# Antibody Fv variants against a VOC family protein

The target is a VOC family protein from an unclassified Salinibacterium.

Target sequence: MKTNPYLSFRDNAREALTYYQSVFGGTTEIHTFADFNASEDPDEQEWVMHGQLESPAGITLMMADTPKTQEYAPGGPMSISIAGFLSEKAAIENYWDKLCDGGRIDMPLERAEWGGIFGMVLDRYSVNWIVSISDDNETR

Starting Fv, with the heavy chain (HC) and light chain (LC) each numbered sequentially: VH: QVQLVQSGAEVKKPGSSVKVSCKASGYTFTSSQISWVRQAPGQGLEWIGGIYPQYNYANYNAKFQGRVTITVDKSTTTAYMELSSLRSEDTAVYFCARDPLFSAPDNTGVWGQGTTVTVSS VL: DIQMTQSPSSLSASVGDRVTITCKASQSVNIFLAWYQQKPGKAPKFLIYAADYLQSGVPDRFSGSGSGTDFTLTISSLQPEDFATYFCQQSRYYPLTFGQGTKLEIK

All structures and binding outcomes here are computed predictions, not measurements.

## Round 1: HC Tyr55→Thr + LC Tyr53→Asn

The starting design serves as the reference until a variant outranks it. Its HC Tyr55, in CDR-H2, rests on the target strand residues Met107 and Phe118. LC Tyr53, in CDR-L2, lies along a target loop at Tyr72, Ala73 and Pro74.

Together the substitutions are expected to hurt badly. The variant has no reliable placement on the target, so its contacts cannot be read. Small polar side chains probably cover these largely nonpolar patches less well than rings do, though the cost cannot be divided between the two sites.

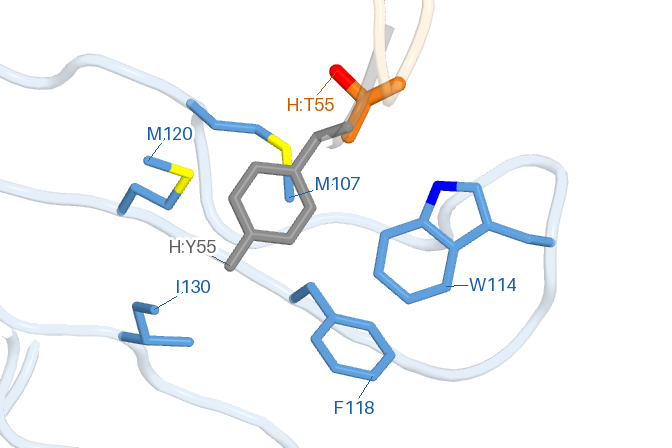
HC Tyr55→Thr near target Met107, Phe118 and Met120, with the old side chain in gray, the new one in orange and target residues in blue. In every panel, a dashed line is a polar contact in that particular model; only those that persist from model to model count as bonds in the text.

## Round 2: LC Phe32→His + LC Tyr49→Trp + LC Tyr53→Asn

LC Phe32, in CDR-L1, sits against target Leu122. The framework residue LC Tyr49 grazes target Ala73 and Pro74, on the loop that LC Tyr53 covers.

This combination is expected to hurt, and the reference stays. The modelled complex is too uncertain to inspect. Histidine may be too polar a partner for leucine, tryptophan may crowd the loop, and asparagine again removes a ring. Any of these could contribute.

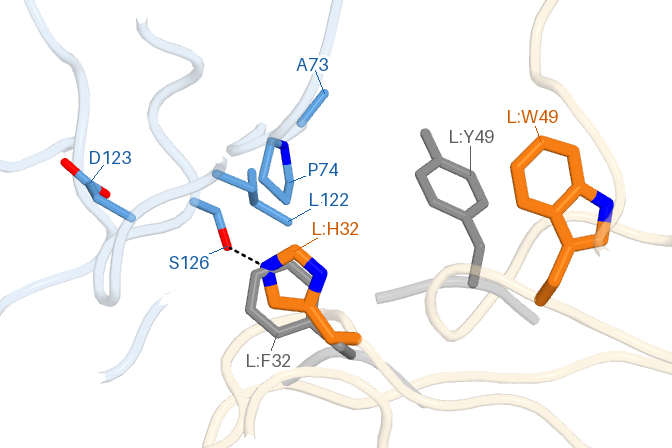
LC Phe32→His and LC Tyr49→Trp with target Ala73, Pro74 and Leu122.

## Round 3: LC Arg92→Lys

LC Arg92, in CDR-L3, leans on the target loop residue Gly102.

Lysine is expected to hurt and is not kept. No dependable binding geometry emerges. Both side chains are positive, so charge alone does not satisfy this position, and shape may matter more against a glycine-rich stretch.

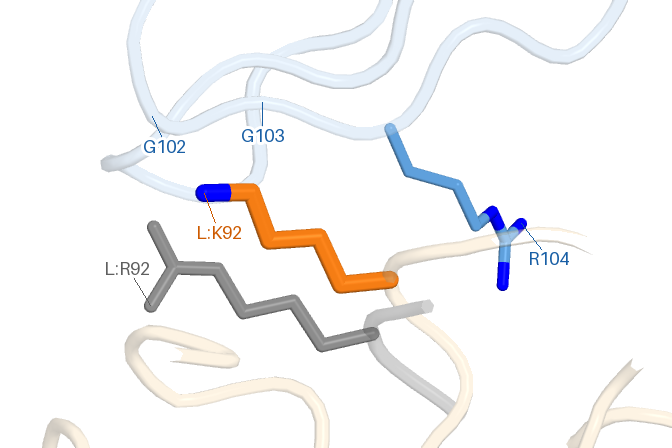
LC Arg92→Lys beside target Gly102, Gly103 and Arg104.

## Round 4: HC Tyr52→Asn + HC Tyr57→Ile + LC Arg92→Leu

In CDR-H2, HC Tyr52 contacts target Asp106 and Met120 and hydrogen-bonds to the aspartate, while HC Tyr57 covers target Met107 and Pro108. LC Arg92 meets target Gly102.

The three substitutions are expected to hurt greatly, leaving the reference unchanged. The prediction cannot settle the Fv on the target. Removing two rings from the target's strand surface is a plausible cause, but no single substitution can be judged from this round.

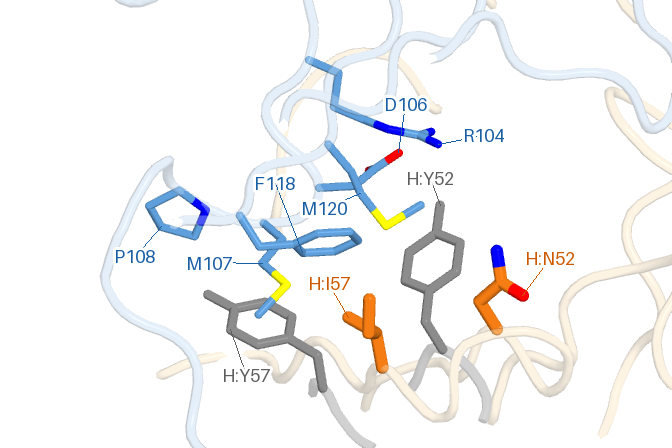
HC Tyr52→Asn and HC Tyr57→Ile with target Asp106, Met107, Pro108 and Met120.

## Round 5: HC Leu101→Trp

HC Leu101, in CDR-H3, only brushes target Pro74 and Gly75.

Tryptophan is expected to help, and this variant becomes the reference. The indole packs against target Pro74 and Gly75 and reaches Leu122 and Ser126, apparently filling space that leucine leaves open. Elsewhere, HC Tyr55 picks up target Trp114 and LC Phe32 picks up target Arg104, while HC Asn59 loses its hydrogen bond to the backbone of target Asp106.

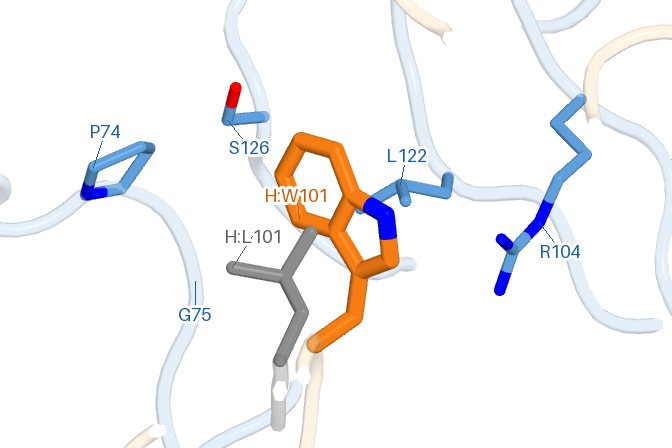
HC Leu101→Trp among target Pro74, Gly75, Leu122 and Ser126.

## Round 6: HC Trp101→Asp

HC Trp101 spans the target surface from Pro74 and Gly75 to Leu122 and Ser126.

Aspartate here is expected to hurt severely, so tryptophan stays. No trustworthy complex is predicted. A short, charged side chain probably gives up the indole's packing and also pays to shed water beside proline and leucine. The order of tryptophan, then leucine, then aspartate suggests a site that rewards broad nonpolar surface.

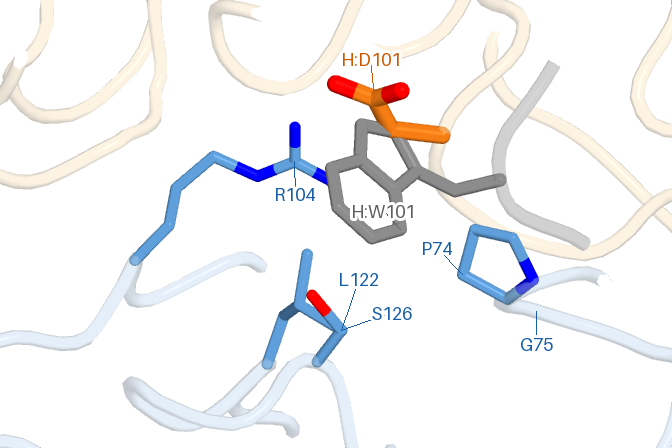
HC Trp101→Asp with target Pro74, Gly75, Leu122 and Ser126.

## Round 7: LC Tyr53→Thr

LC Tyr53 lies across target Tyr72, Ala73 and Pro74, and this time it changes alone.

The substitution is expected to hurt and is dropped. Threonine keeps target Ala73 and Pro74 but no longer reaches Tyr72, and LC Phe32 loses its contact with target Arg104. The ring's reach along the loop therefore seems useful, which also fits the two earlier variants with asparagine here.

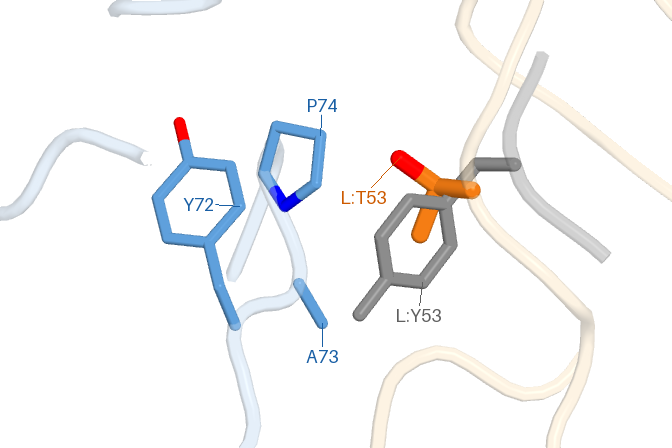
LC Tyr53→Thr along target Tyr72, Ala73 and Pro74.

## Round 8: LC Phe32→Tyr + LC Arg92→Ala

In the current reference, LC Phe32 touches target Gly103, Arg104 and Leu122. LC Arg92 rests on target Gly102 and hydrogen-bonds to the backbone of Gly103.

The reference holds, as this pair is expected to hurt. LC Tyr32 keeps target Leu122 and gains a hydrogen bond to the backbone of Asp123, but lets go of Gly103 and Arg104. LC Ala92 hardly reaches those same two target residues. Thinner packing on this stretch may outweigh the new bond, although neither substitution is tested alone.

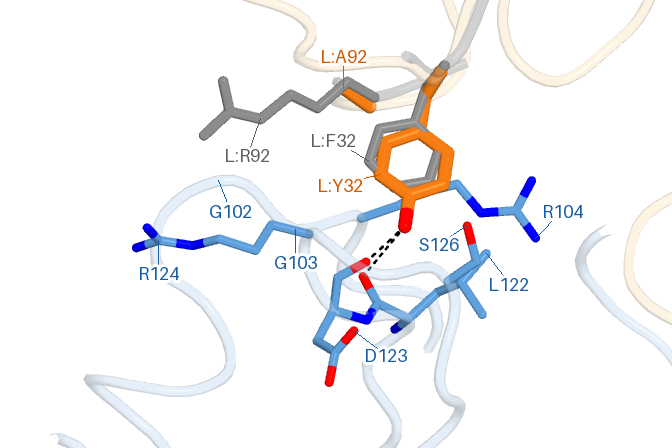
LC Phe32→Tyr and LC Arg92→Ala near target Gly103, Arg104, Leu122 and Asp123.

## Round 9: HC Tyr52→Phe + HC Phe102→Leu + LC Leu96→Phe

HC Tyr52 now packs against target Met120, and HC Phe102, in CDR-H3, against target Leu122 and Asn128. LC Leu96, in CDR-L3, has no consistent partner on the target.

This set is expected to help, and all three substitutions enter the reference. HC Phe52 contacts target Asp106 and Met120, HC Leu102 keeps only target Asn128, and LC Phe96 reaches target Arg104. LC Ala50 also gains target Pro74. In exchange, HC Asn107 loses its hydrogen bond to that proline's backbone, and LC Tyr53 loses target Ala73.

Aromatic rings pack well against arginine, so the contact made by LC Phe96 is a possible source of the gain, but the credit belongs to the set. The hydroxyl at HC 52 appears dispensable in this setting.

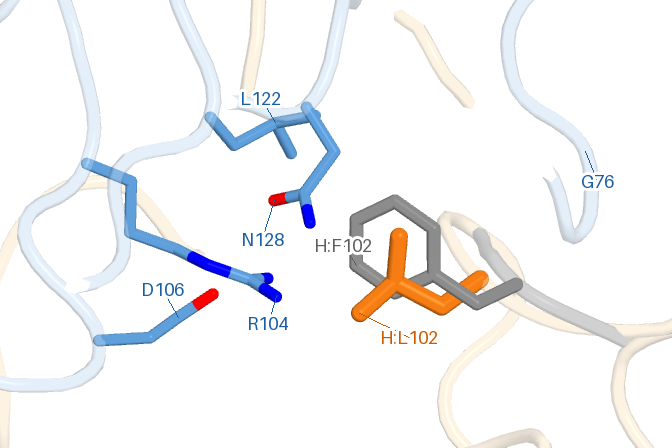
HC Phe102→Leu with target Gly76, Leu122 and Asn128.

## Round 10: HC Tyr55→Pro + HC Asp99→Lys + LC Arg92→Asp

HC Tyr55 covers target Met107, Phe118 and Met120. HC Asp99, in CDR-H3, forms a salt bridge with target Arg104, and LC Arg92 still engages target Gly102 and Gly103.

These changes are expected to hurt by a wide margin, and none is carried forward. With no credible arrangement to examine, the explanation rests on chemistry. Lysine would put a positive charge near target Arg104, and proline removes a ring while constraining the CDR-H2 backbone. The effect of reversing the charge at LC 92 cannot be separated from these.

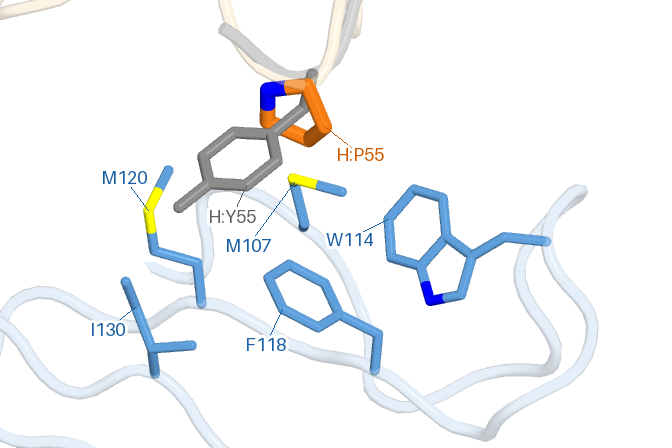
HC Tyr55→Pro, laid onto the earlier design's pose, with target Met107, Phe118 and Met120.

## Round 11: HC Leu102→Ile + LC Ser91→Arg

HC Leu102 contacts target Asn128, and LC Ser91, in CDR-L3, lightly touches target Arg104.

The pair is expected to hurt substantially and is set aside. Its position on the target is unresolved. Arginine at LC 91 could repel or crowd target Arg104, while isoleucine, which branches close to the backbone, could distort CDR-H3.

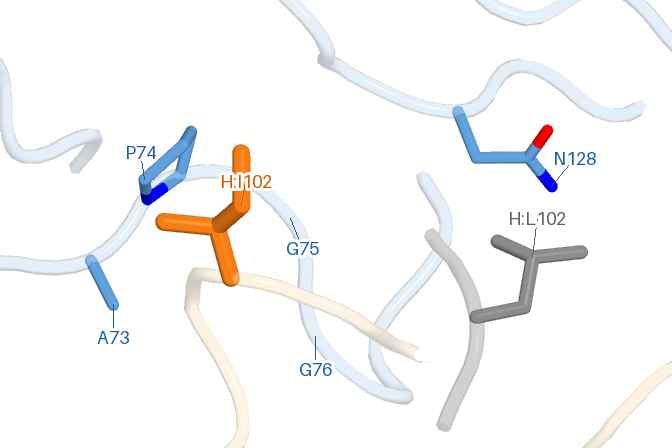
HC Leu102→Ile, overlaid on the earlier design's pose, near target Pro74, Gly75, Gly76 and Asn128.

## Round 12: HC Tyr57→Met + LC Tyr53→Trp

HC Tyr57 rests on target Met107, and LC Tyr53 on target Tyr72 and Pro74.

Replacing both is expected to hurt sharply, so the tyrosines remain. The prediction offers no reliable contacts. Flexible methionine may be a poor stand-in for a flat ring, and tryptophan may be too bulky for the site on the target loop. Either or both could be responsible.

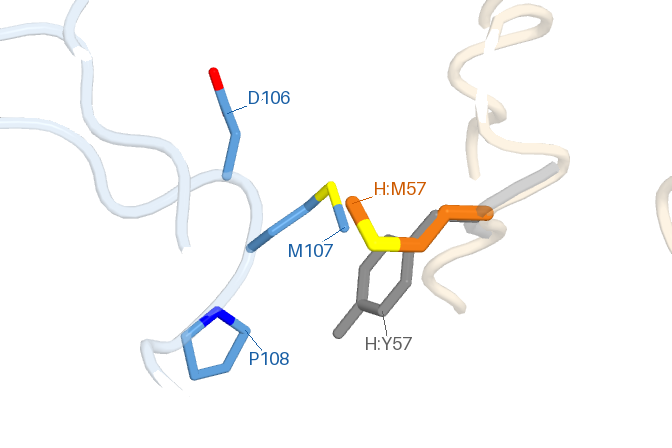
HC Tyr57→Met, placed on the earlier design's pose, with target Asp106, Met107 and Pro108.

## Round 13: LC Ser91→Asp + LC Arg92→Leu

LC Ser91 sits at the fringe of target Arg104. LC Arg92 contacts target Gly102 and hydrogen-bonds to the backbone of Gly103.

The double substitution is expected to help and becomes the reference. LC Asp91 still only skims target Arg104, while LC Leu92 packs against target Gly103 and Arg104. LC Tyr94 gains a contact with that arginine, and LC Phe32 withdraws from target Gly103 and Arg104.

Adding an acid and removing a base probably makes CDR-L3 more hospitable to target Arg104, even though no new salt bridge appears. Leucine may also supply packing that alanine does not. The two contributions are not isolated, and the same leucine appears in round 4, where the CDR-H2 changes may have dominated.

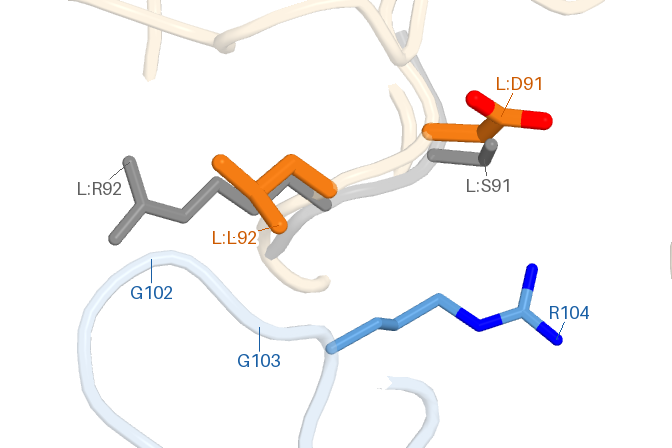
LC Ser91→Asp and LC Arg92→Leu beside target Gly102, Gly103 and Arg104.

## Round 14: HC Leu102→Phe

HC Leu102 touches target Asn128, and this substitution restores the starting residue.

It is expected neither to help nor to hurt appreciably, so the reference keeps leucine. Phenylalanine contacts the same target Asn128, while LC Ala50 loses target Pro74. Either side chain seems adequate, which suggests that the gain in round 9 owes more to the other two substitutions.

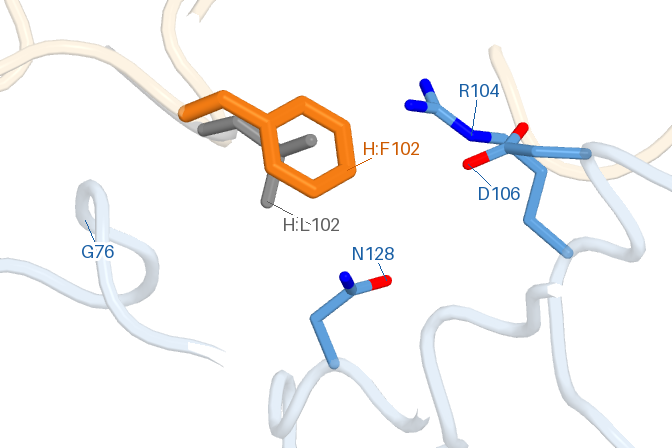
HC Leu102→Phe with target Gly76, Arg104, Asp106 and Asn128.

## Round 15: HC Tyr57→Asp + HC Leu102→Ile

HC Tyr57 lies on target Met107 and Pro108, and HC Leu102 on target Asn128.

This variant is expected to hurt binding heavily, and the reference stands. No well-defined complex results. Aspartate would put a charge on a nonpolar patch next to the like-charged target Asp106. Isoleucine at HC 102 also appears in round 11, but never alone, so its share remains uncertain.

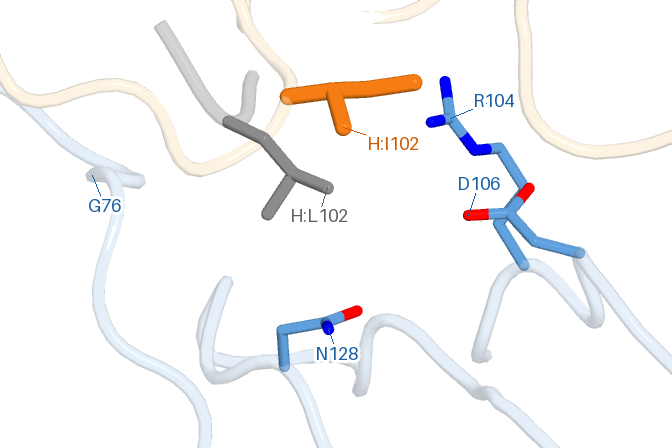
HC Leu102→Ile, superimposed on the earlier design's pose, with target Gly76, Arg104, Asp106 and Asn128.

## The resulting design and what the predictions favor

The round 13 variant ranks best overall, with predicted binding far better than that of the start. It carries HC Tyr52→Phe + HC Leu101→Trp + HC Phe102→Leu + LC Ser91→Asp + LC Arg92→Leu + LC Leu96→Phe.

Final sequence: VH: QVQLVQSGAEVKKPGSSVKVSCKASGYTFTSSQISWVRQAPGQGLEWIGGIFPQYNYANYNAKFQGRVTITVDKSTTTAYMELSSLRSEDTAVYFCARDPWLSAPDNTGVWGQGTTVTVSS VL: DIQMTQSPSSLSASVGDRVTITCKASQSVNIFLAWYQQKPGKAPKFLIYAADYLQSGVPDRFSGSGSGTDFTLTISSLQPEDFATYFCQQDLYYPFTFGQGTKLEIK

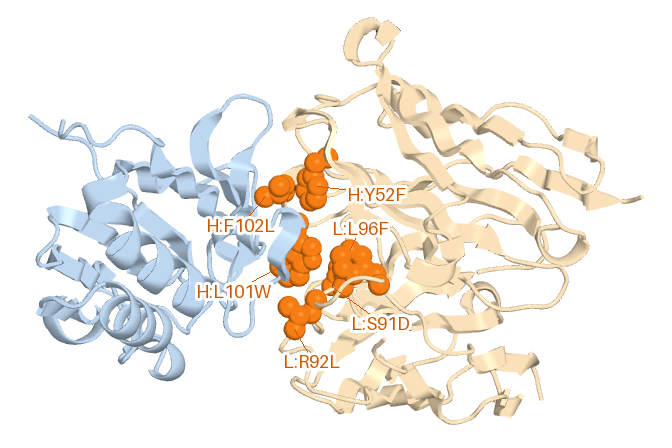
The whole final complex, with the target in pale blue, the binder in pale orange and side chains that differ from the start as orange spheres.

The predictions favor aromatic cover on two target surfaces. At the target loop from Tyr72 to Gly76, HC Trp101 bridges from Pro74 to Leu122 and Ser126 and makes a backbone hydrogen bond with Gly76, while LC Tyr53 contacts target Arg10, Tyr72 and Pro74. Single substitutions support both choices. On the target patch formed by Asp106, Met107, Pro108, Phe118 and Met120, rings at HC 52, 55 and 57 are favored, though that evidence comes from combined changes. HC Asn59 and LC Tyr94 add hydrogen bonds to target Asp106 but are never varied.

Around target Arg104, the favored arrangement combines acids with nonpolar packing. HC Asp99 forms the salt bridge, LC Asp91 lies nearby, and LC Leu92, Tyr94 and Phe96 pack against the arginine. HC 102 accepts leucine or phenylalanine.

The predictions argue directly against aspartate at HC 101, threonine at LC 53 and lysine at LC 92. With less certainty about individual causes, they also disfavor isoleucine at HC 102, asparagine or tryptophan at LC 53, loss of the CDR-H2 rings, and added positive charge near target Arg104.